Student: What surface does the nanobody cover on this target, a putative PIN family toxin from Mucilaginibacter?

The target sequence is MTIVLDCNIWLSLAISRQTNFLYQLQKSGINVATCQDLFEELSNVLSRSKFKKYFSDVDIKNLLDIYNLITNTYHISKIERVVSDKKDNYLFALSKMAKADYFITGDKLLLQVNKYELTLMVTLSDFKKIVAANF

The starting nanobody is DVQLVESGGGLVQPGGSLRLSCAASGDIFFILEMGWYRQAPGKQRELVATITYSGSINYADSVKGRFTISRDNAKNTVYLQMNSLRPEDTAVYYCNAEQLEYSLEIEEYWGQGTLVTVSS

Co-folded model of the target and the binder:
């Protein structure tokens, strides 16, 4: 099973103290696909002062350590326009390149796409049910 | 867009108790923090209490030991248990929420307020 986690999902898991779920993905042999654009977006958001209230520098380091441990990086050579927000289209390109089964996001507009190529757009809650049923 | 609806305000005698509730609805992704603020007539709005998703709590000094904030993350609802109420607690109480948007911005939302009157 190959998945893509939207940047907002990485953040929500960190802030809600649910990083054990990320370790569960690795232990289950789930391939967590990433790319440079996603790493840059995540690193940029984690550096913003307005997030300091919700997690410490230690929490940030722990999240990035987990990210580096569990993810596999893909090189994205072509980004097609799937949605109007250009910042989201690299995630579709990543999903296609990695042949992802699931794209996990909190963005309702992306969830309304429902399916892109072989990839299903799902919420974190629905994905947790899929993991529980199969692993 | 997120809507906050407060309830539980009213008239109570000094030493009495009230429980406020505030439920968030609408376009919810992840509510980072909820809280209560109050504004008495002729005064500035002031913090009463806040609670984060993980349960970190902050109280104004004037309410410590008398008020208890709590939160139900599954219902996106915050509560304020107000005990040992005093006339100086008379104010409009406003619910506040800060949400992580899917765009990764943090947006702030306010309720319309609920009136608490402490009078004999």
């Amino acid at each position: 099973m190959t998945i893509v986690l939207d940047c907002n999902i990485w953040l929500s898991l960190a802030i809600s103290r649910q990083t054990n779920f990320l370790y569960q993905l690795q232990k289950s042999g789930i391939n967590v696909a990433t790319c440079q654009d996603l790493f840059e977006e995540l690193s940029n958001v984690l550096s913003r002062s307005k997030f300091k209230k919700y997690f410490s520098d230690v929490d940030i380091k722990n999240l990035l350590d987990i990210y580096n441990l569990i993810t596999n990086t893909y090189h994205i050579s072509k980004i097609e326009r799937v949605v109007s927000d250009k910042k989201d289209n690299y995630l579709f390109a990543l999903s296609k390149m990695a042949k992802a089964d699931y794209f996990i996001t909190g963005d309702k507009l992306l969830l309304q796409v429902n399916k892109y190529e072989l990839t299903l757009m799902v919420t974190l809650s629905d994905f947790k049910k899929i993991v529980a049923a199969n692993f | 867009d997120v809507q906050l609806v407060e309830s539980g305000g009213g008239l109570v005698q000094p030493g009495g108790s009230l429980r406020l509730s505030c439920a968030a609805s609408g376009d919810i992704f992840f509510i980072l923090e909820m809280g209560w603020y109050r504004q008495a007539p002729g005064k500035q709005r002031e913090l009463v209490a806040t609670i984060t998703y993980s349960g970190s709590i902050n109280y104004a000094d004037s309410v410590k030991g008398r008020f208890t904030i709590s939160r139900d993350n599954a219902k996106n609802t915050v509560y304020l248990q107000m005990n040992s109420l005093r006339p100086e607690d008379t104010a409009v109480y406003y619910c506040n929420a800060e949400q992580l948007e899917y765009s990764l911005e943090i947006e702030e939302y306010w309720g319309q307020g609920t009136l608490v009157t402490v009078s004999s």

Tutor: A mostly helical surface. The target's L11, I15, V45, F51 and Y54 offer hydrophobic contact, amid polar N8, acidic E41 and basic R48, K50, K53 and K108. Numbering is sequential along each chain, not by an antibody scheme. All structures and outcomes here are computed predictions, so real binding may differ.

Student: With the starting nanobody as the running best, what does L104G in CDR3 do?

Tutor: It ranks lower. Leucine sits against the target's C7, N8, E41 and V45, whereas glycine keeps only the backbone hydrogen bond to R48. The binder's E101 gains a backbone bond to N8, but that apparently cannot repay the lost packing.

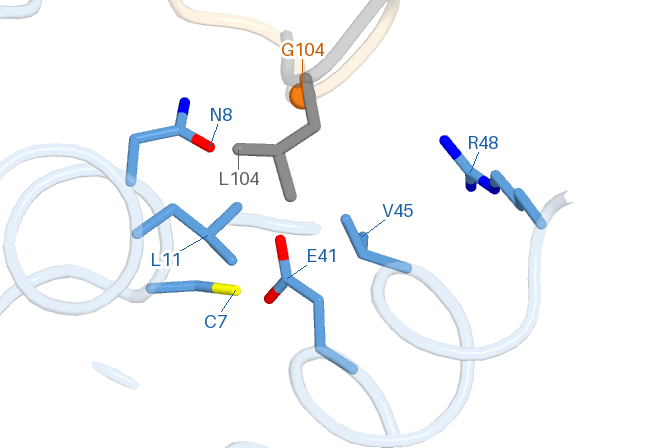
L104G near the target's C7, N8, E41, V45 and R48, with the old side chain gray, the new one orange and target residues blue. Only one of the repeated predictions is pictured each time, with dashes for its possible hydrogen bonds; the text follows the consensus of the predictions, so the two can differ.

Student: What about L32D+L100Y, in CDR1 and CDR3?

Tutor: That design is far less likely to bind, by the model. In the running best, L32 touches the target's I15 and Y54, and L100 its L11 and F51. The mutant has no reliable placement. A charge or a larger ring could each disturb this hydrophobic patch, but their effects cannot be separated.

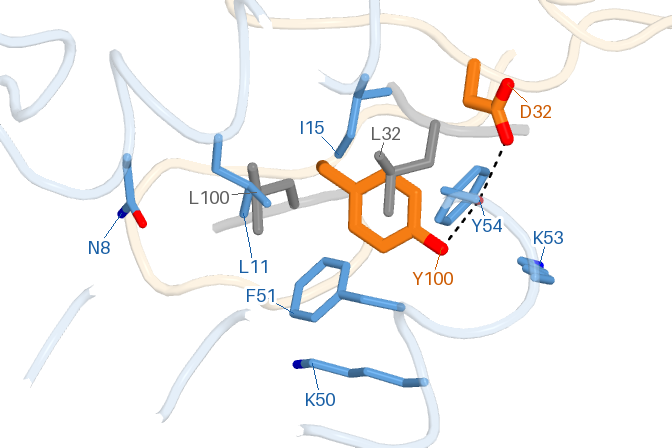
L32D+L100Y with the target's L11, I15, F51 and Y54.

Student: And L32V alone?

Tutor: The ranking hardly moves. Valine still reaches the target's I15 and Y54, so a smaller hydrophobic residue seems sufficient, although the binder's I106 loses touch with K50.

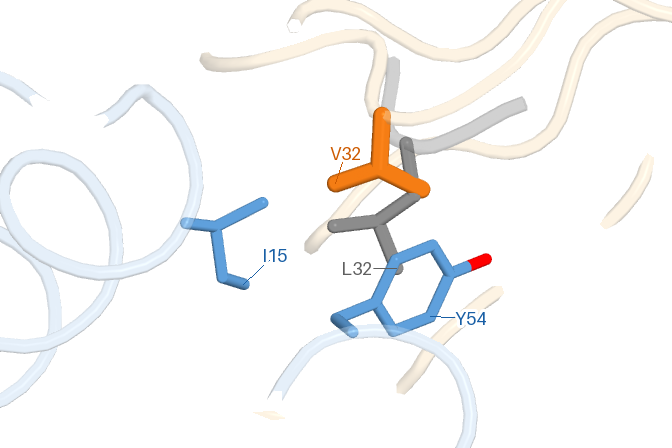
L32V beside the target's I15 and Y54.

Student: How does Y102L in CDR3 fare?

Tutor: It is predicted to destabilize the complex. Tyrosine rests on the target's D107 and makes a backbone hydrogen bond to N8. Leucine touches G106 and D107 but loses that bond. The binder's I106 gains the target's Y54, while E105 loses its salt bridge to K50, suggesting an unhelpful shift of the loop.

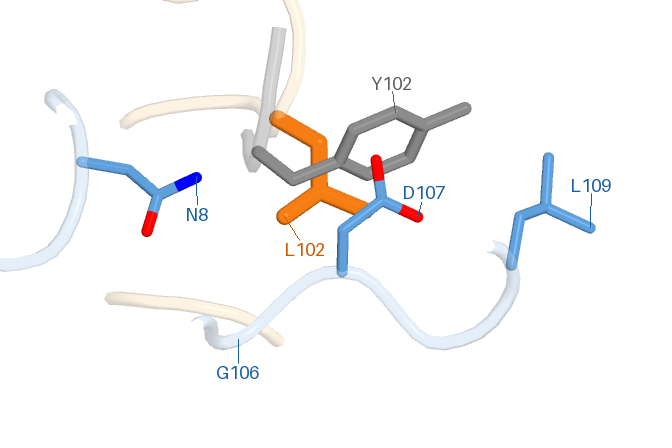
Y102L near the target's N8, G106 and D107.

Student: What happens with E105D, further along that loop?

Tutor: It ranks about level. Glutamate forms salt bridges with the target's R48 and K50, while the shorter aspartate only grazes R48. Those bridges may add little, as is common where water competes for charges.

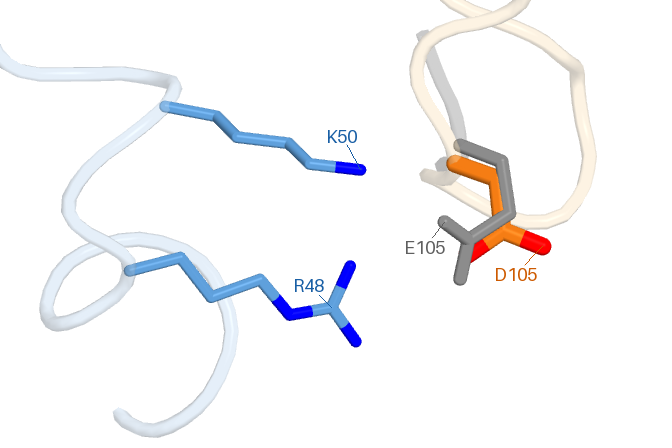
E105D with the target's R48 and K50.

Student: And F29Q in CDR1?

Tutor: By the model, it is about as likely to bind. Phenylalanine lies against the target's N8 and G106, and glutamine finds no lasting contact. The backbone bond to N8 passes from the binder's Y102 to E101. The ring appears dispensable here.

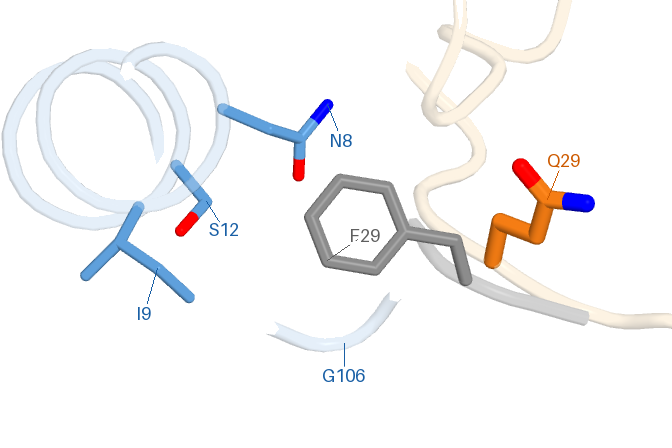
F29Q near the target's N8, I9, S12 and G106.

Student: What does T52I+L104H do, in CDR2 and CDR3?

Tutor: It ranks neither higher nor lower. Isoleucine keeps threonine's contact with the target's Y54. Histidine retains leucine's packing against C7, E41 and V45, hydrogen bonds to N8 and E41, and moves the backbone bond from R48 to K50. The binder's E101 also bonds to N8. The site seems to accept a polar ring that finds partners.

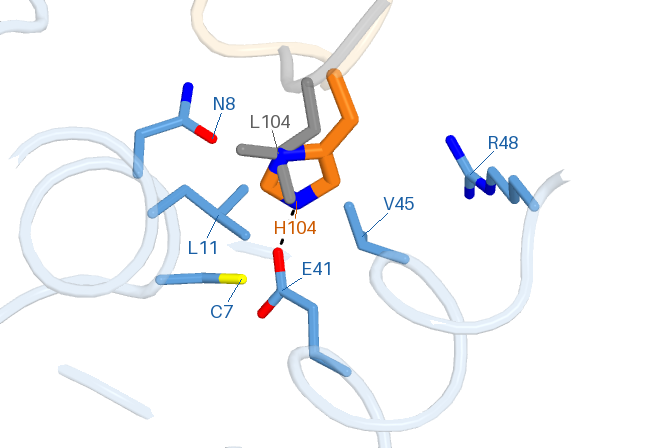
L104H among the target's C7, N8, E41, V45 and R48.

Student: What about G26Y in CDR1?

Tutor: Predicted stability is essentially unchanged. Glycine has no persistent contact, and tyrosine merely brushes the target's K108, so the added ring probably has little to hold.

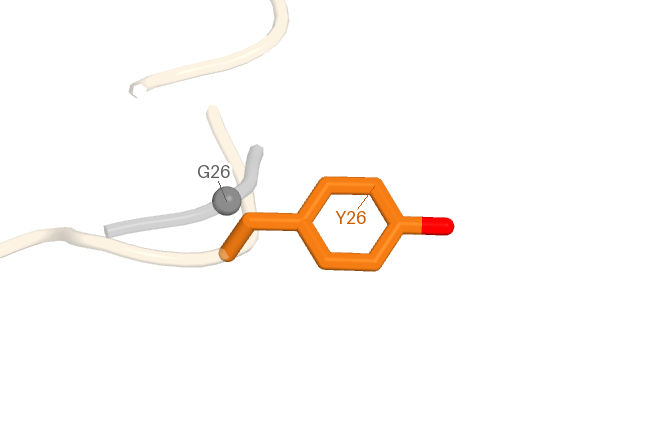
G26Y, with no target residue close enough to be drawn.

Student: And S54D+E105S, in CDR2 and CDR3?

Tutor: This pair ranks much the same. Aspartate turns a faint contact with the target's R17 into a salt bridge, while serine gives up the bridges to R48 and K50. The binder's I106 adds a backbone bond to K50 and contact with the target's Y54. The gains and losses may cancel, or all be small.

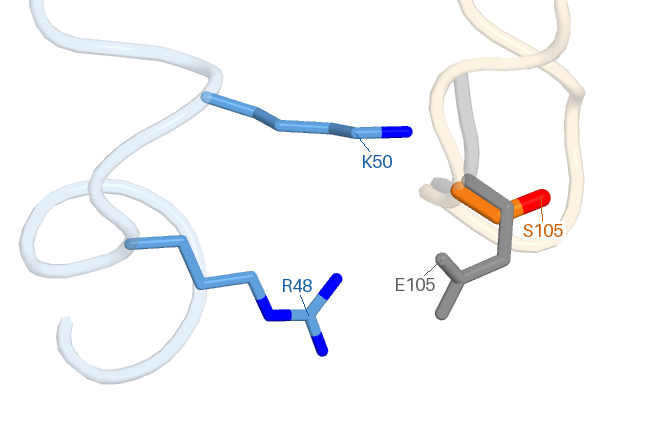
E105S with the target's R48 and K50.

Student: How does Y53Q+L104Y compare?

Tutor: It ranks worse. In CDR2, glutamine preserves the contact with the target's S16. Tyrosine at 104 touches C7, N8, L11 and V45 and hydrogen bonds to E41, with the backbone bond moving from R48 to K50. These plausible contacts don't explain the decline, and either mutation could be responsible.

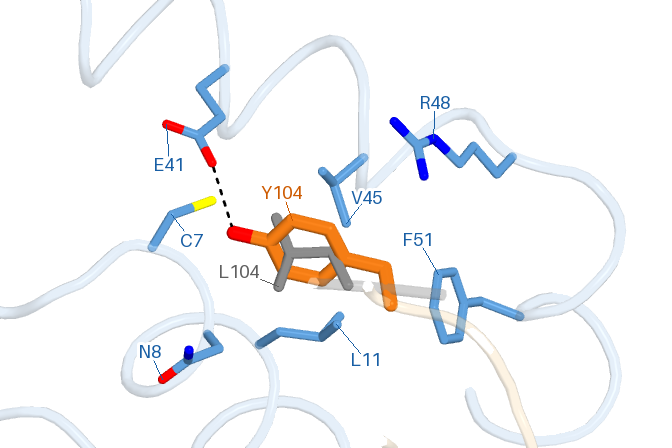
L104Y among the target's C7, N8, L11, E41 and V45.

Student: What does E33Q in CDR1 do?

Tutor: It leaves the predicted stability about the same. The salt bridge to the target's K53 becomes a hydrogen bond, and glutamine also leans on Y54, though the binder's E105 loses its bridge to K50. A neutral polar partner seems enough here.

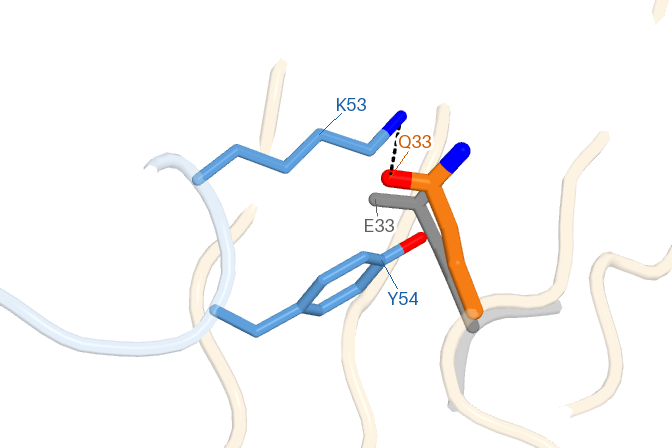
E33Q beside the target's K53 and Y54.

Student: And Y53D in CDR2?

Tutor: The model finds it no more or less likely to bind. Tyrosine rests against the target's S16, which aspartate scarcely reaches, and the binder's I106 picks up the target's Y54. This ring, too, looks replaceable in the starting design.

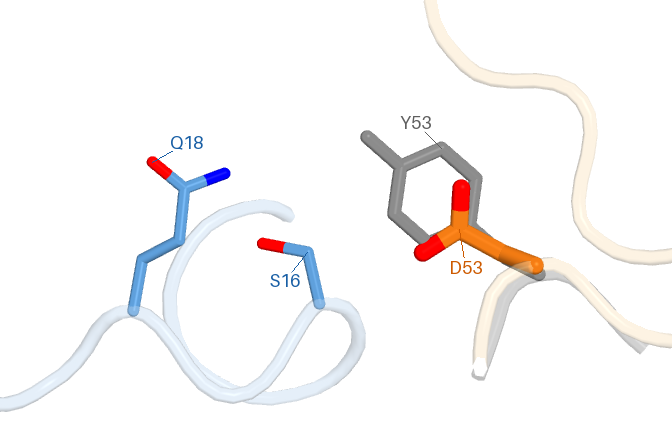
Y53D near the target's S16 and Q18.

Student: What about D27F+L32I, both in CDR1?

Tutor: Together they rank lower. Phenylalanine loses aspartate's salt bridge to the target's K108 and finds no replacement, while isoleucine keeps I15 and Y54. The binder's L104 also loses its backbone bond to R48, and I106 its contact with K50. Since valine is tolerated at 32, the lost bridge is a reasonable suspect, though neither mutation is tested alone.

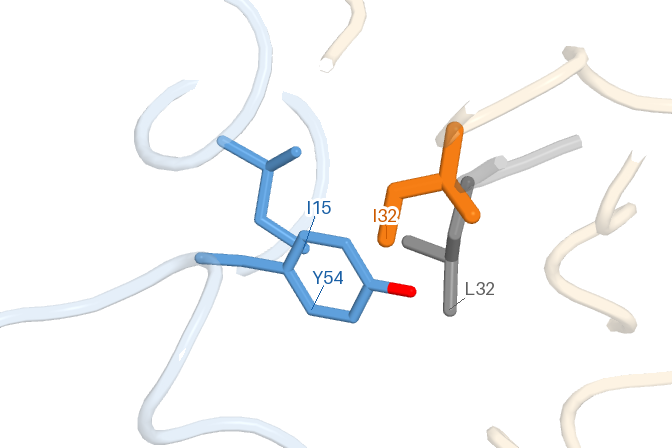
L32I beside the target's I15 and Y54.

Student: How does F30I+L32P fare, in the same loop?

Tutor: It ranks higher and becomes the running best. Isoleucine keeps phenylalanine's contacts with the target's S12, I15 and S16, and proline keeps leucine's with I15 and Y54. The binder's F29 now reaches S12, its S54 reaches R17, and its I106 reaches the target's Y54. Smaller side chains and a stiffer backbone may seat the loop better, but the credit belongs to the pair.

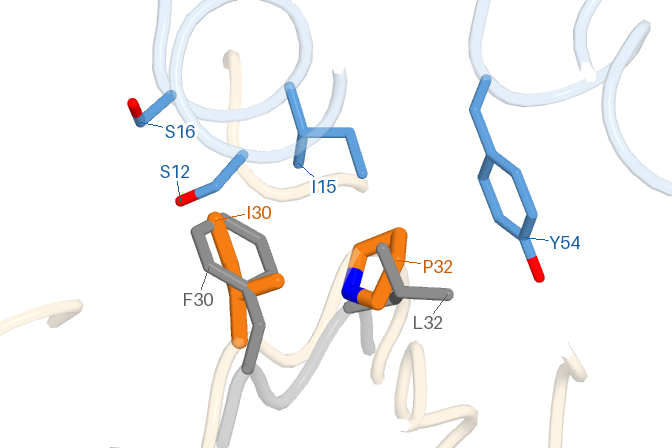
F30I+L32P with the target's S12, I15, S16 and Y54.

Student: On that background, what does E33V+L104D do?

Tutor: It is predicted to destabilize the complex greatly. Valine touches the target's Y54 but abandons the salt bridge to K53. Aspartate touches L11 and V45, loses leucine's hold on C7, N8 and R48, and puts a negative charge beside E41. Repulsion is a likely cause, though valine may contribute, as it cannot hydrogen bond to K53 the way glutamine does.

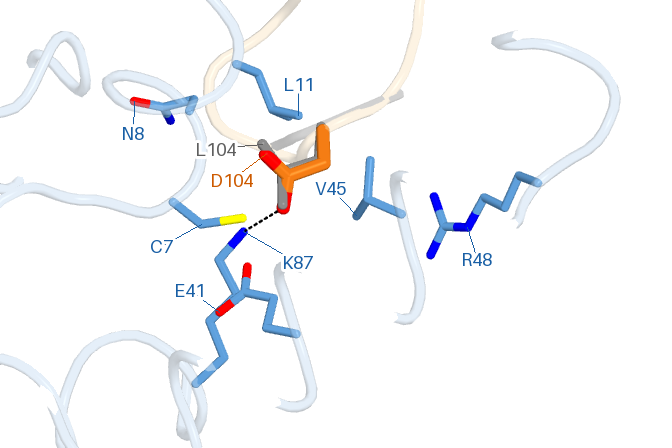
L104D among the target's C7, N8, L11, E41, V45 and R48.

Student: And Y102P in CDR3?

Tutor: By the model it is more likely to bind, so it joins F30I+L32P in the running best. Proline keeps tyrosine's backbone bond to the target's N8 and its contact with D107, and adds G106. Leucine also reaches G106 yet ranks worse, so the benefit may come from proline holding the backbone in a shape that suits the bond.

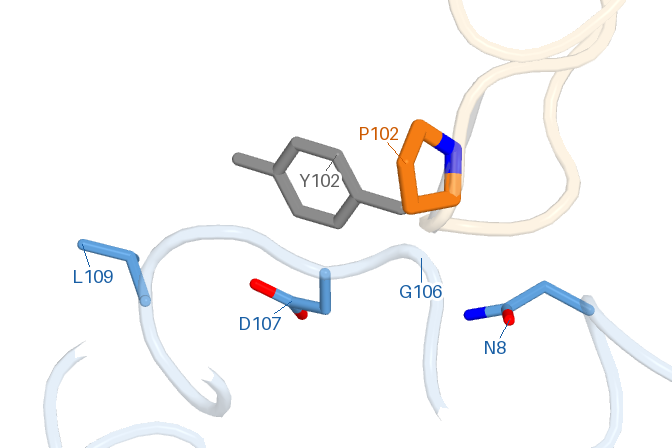
Y102P near the target's N8, G106 and D107.

Student: What happens with P32L+Y53I?

Tutor: It ranks far worse. Leucine still touches the target's I15 and Y54, and isoleucine, like tyrosine, touches I15 and S16. The losses lie nearby: the binder's F29 leaves I9, I30 leaves I15, and S54 leaves R17. This fits the idea that proline organizes CDR1, although Y53I may share the cost.

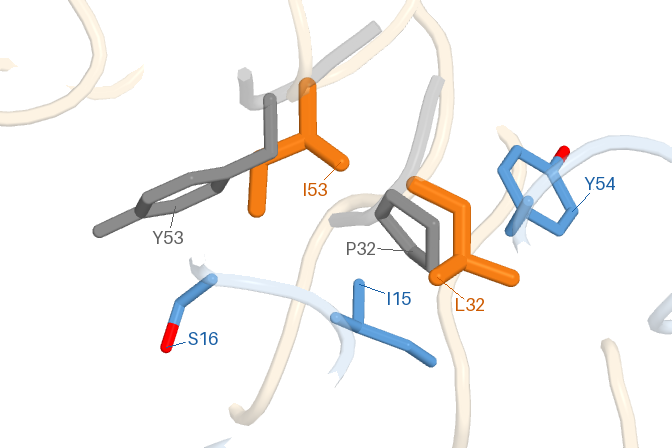
P32L+Y53I with the target's I15, S16 and Y54.

Student: Which design is best overall?

Tutor: The one carrying F30I+L32P+Y102P, which ranks far better than the start and has a confidently predicted interface.

Its sequence is DVQLVESGGGLVQPGGSLRLSCAASGDIFIIPEMGWYRQAPGKQRELVATITYSGSINYADSVKGRFTISRDNAKNTVYLQMNSLRPEDTAVYYCNAEQLEPSLEIEEYWGQGTLVTVSS

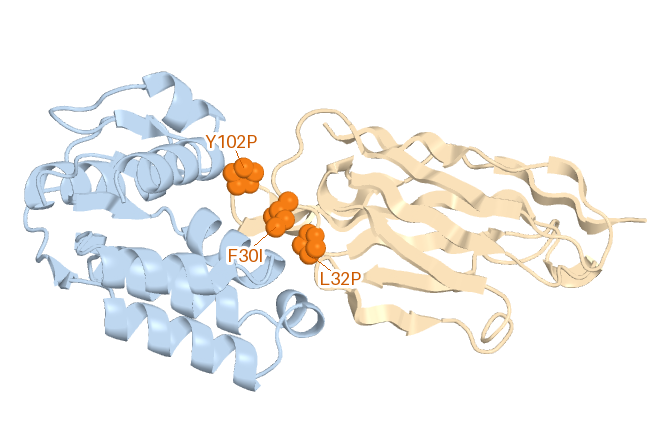
The whole final complex, target pale blue and binder pale orange, with side chains that differ from the start as orange spheres.

Student: So what does this target want from a binder?

Tutor: The predictions favor hydrophobic cover for the target's L11, I15, F51 and Y54, supplied by the binder's I30, P32, L100 and I106. They favor proline at 102, with its backbone bonded to the target's N8, and a medium-sized residue at 104, leucine or possibly histidine, against C7, E41 and V45.

The best design also pairs the binder's D27 with the target's K108, and E33 and E98 with K53, though glutamine serves at 33 in the starting background. On that background, binder positions 26, 29, 53 and 105 tolerate the single mutations tried.

The predictions disfavor glycine at 104 and leucine at 102. With less certainty, because the mutations come in pairs, they also argue against an acid facing the target's E41, charge or extra bulk on the hydrophobic patch, and undoing the proline at 32.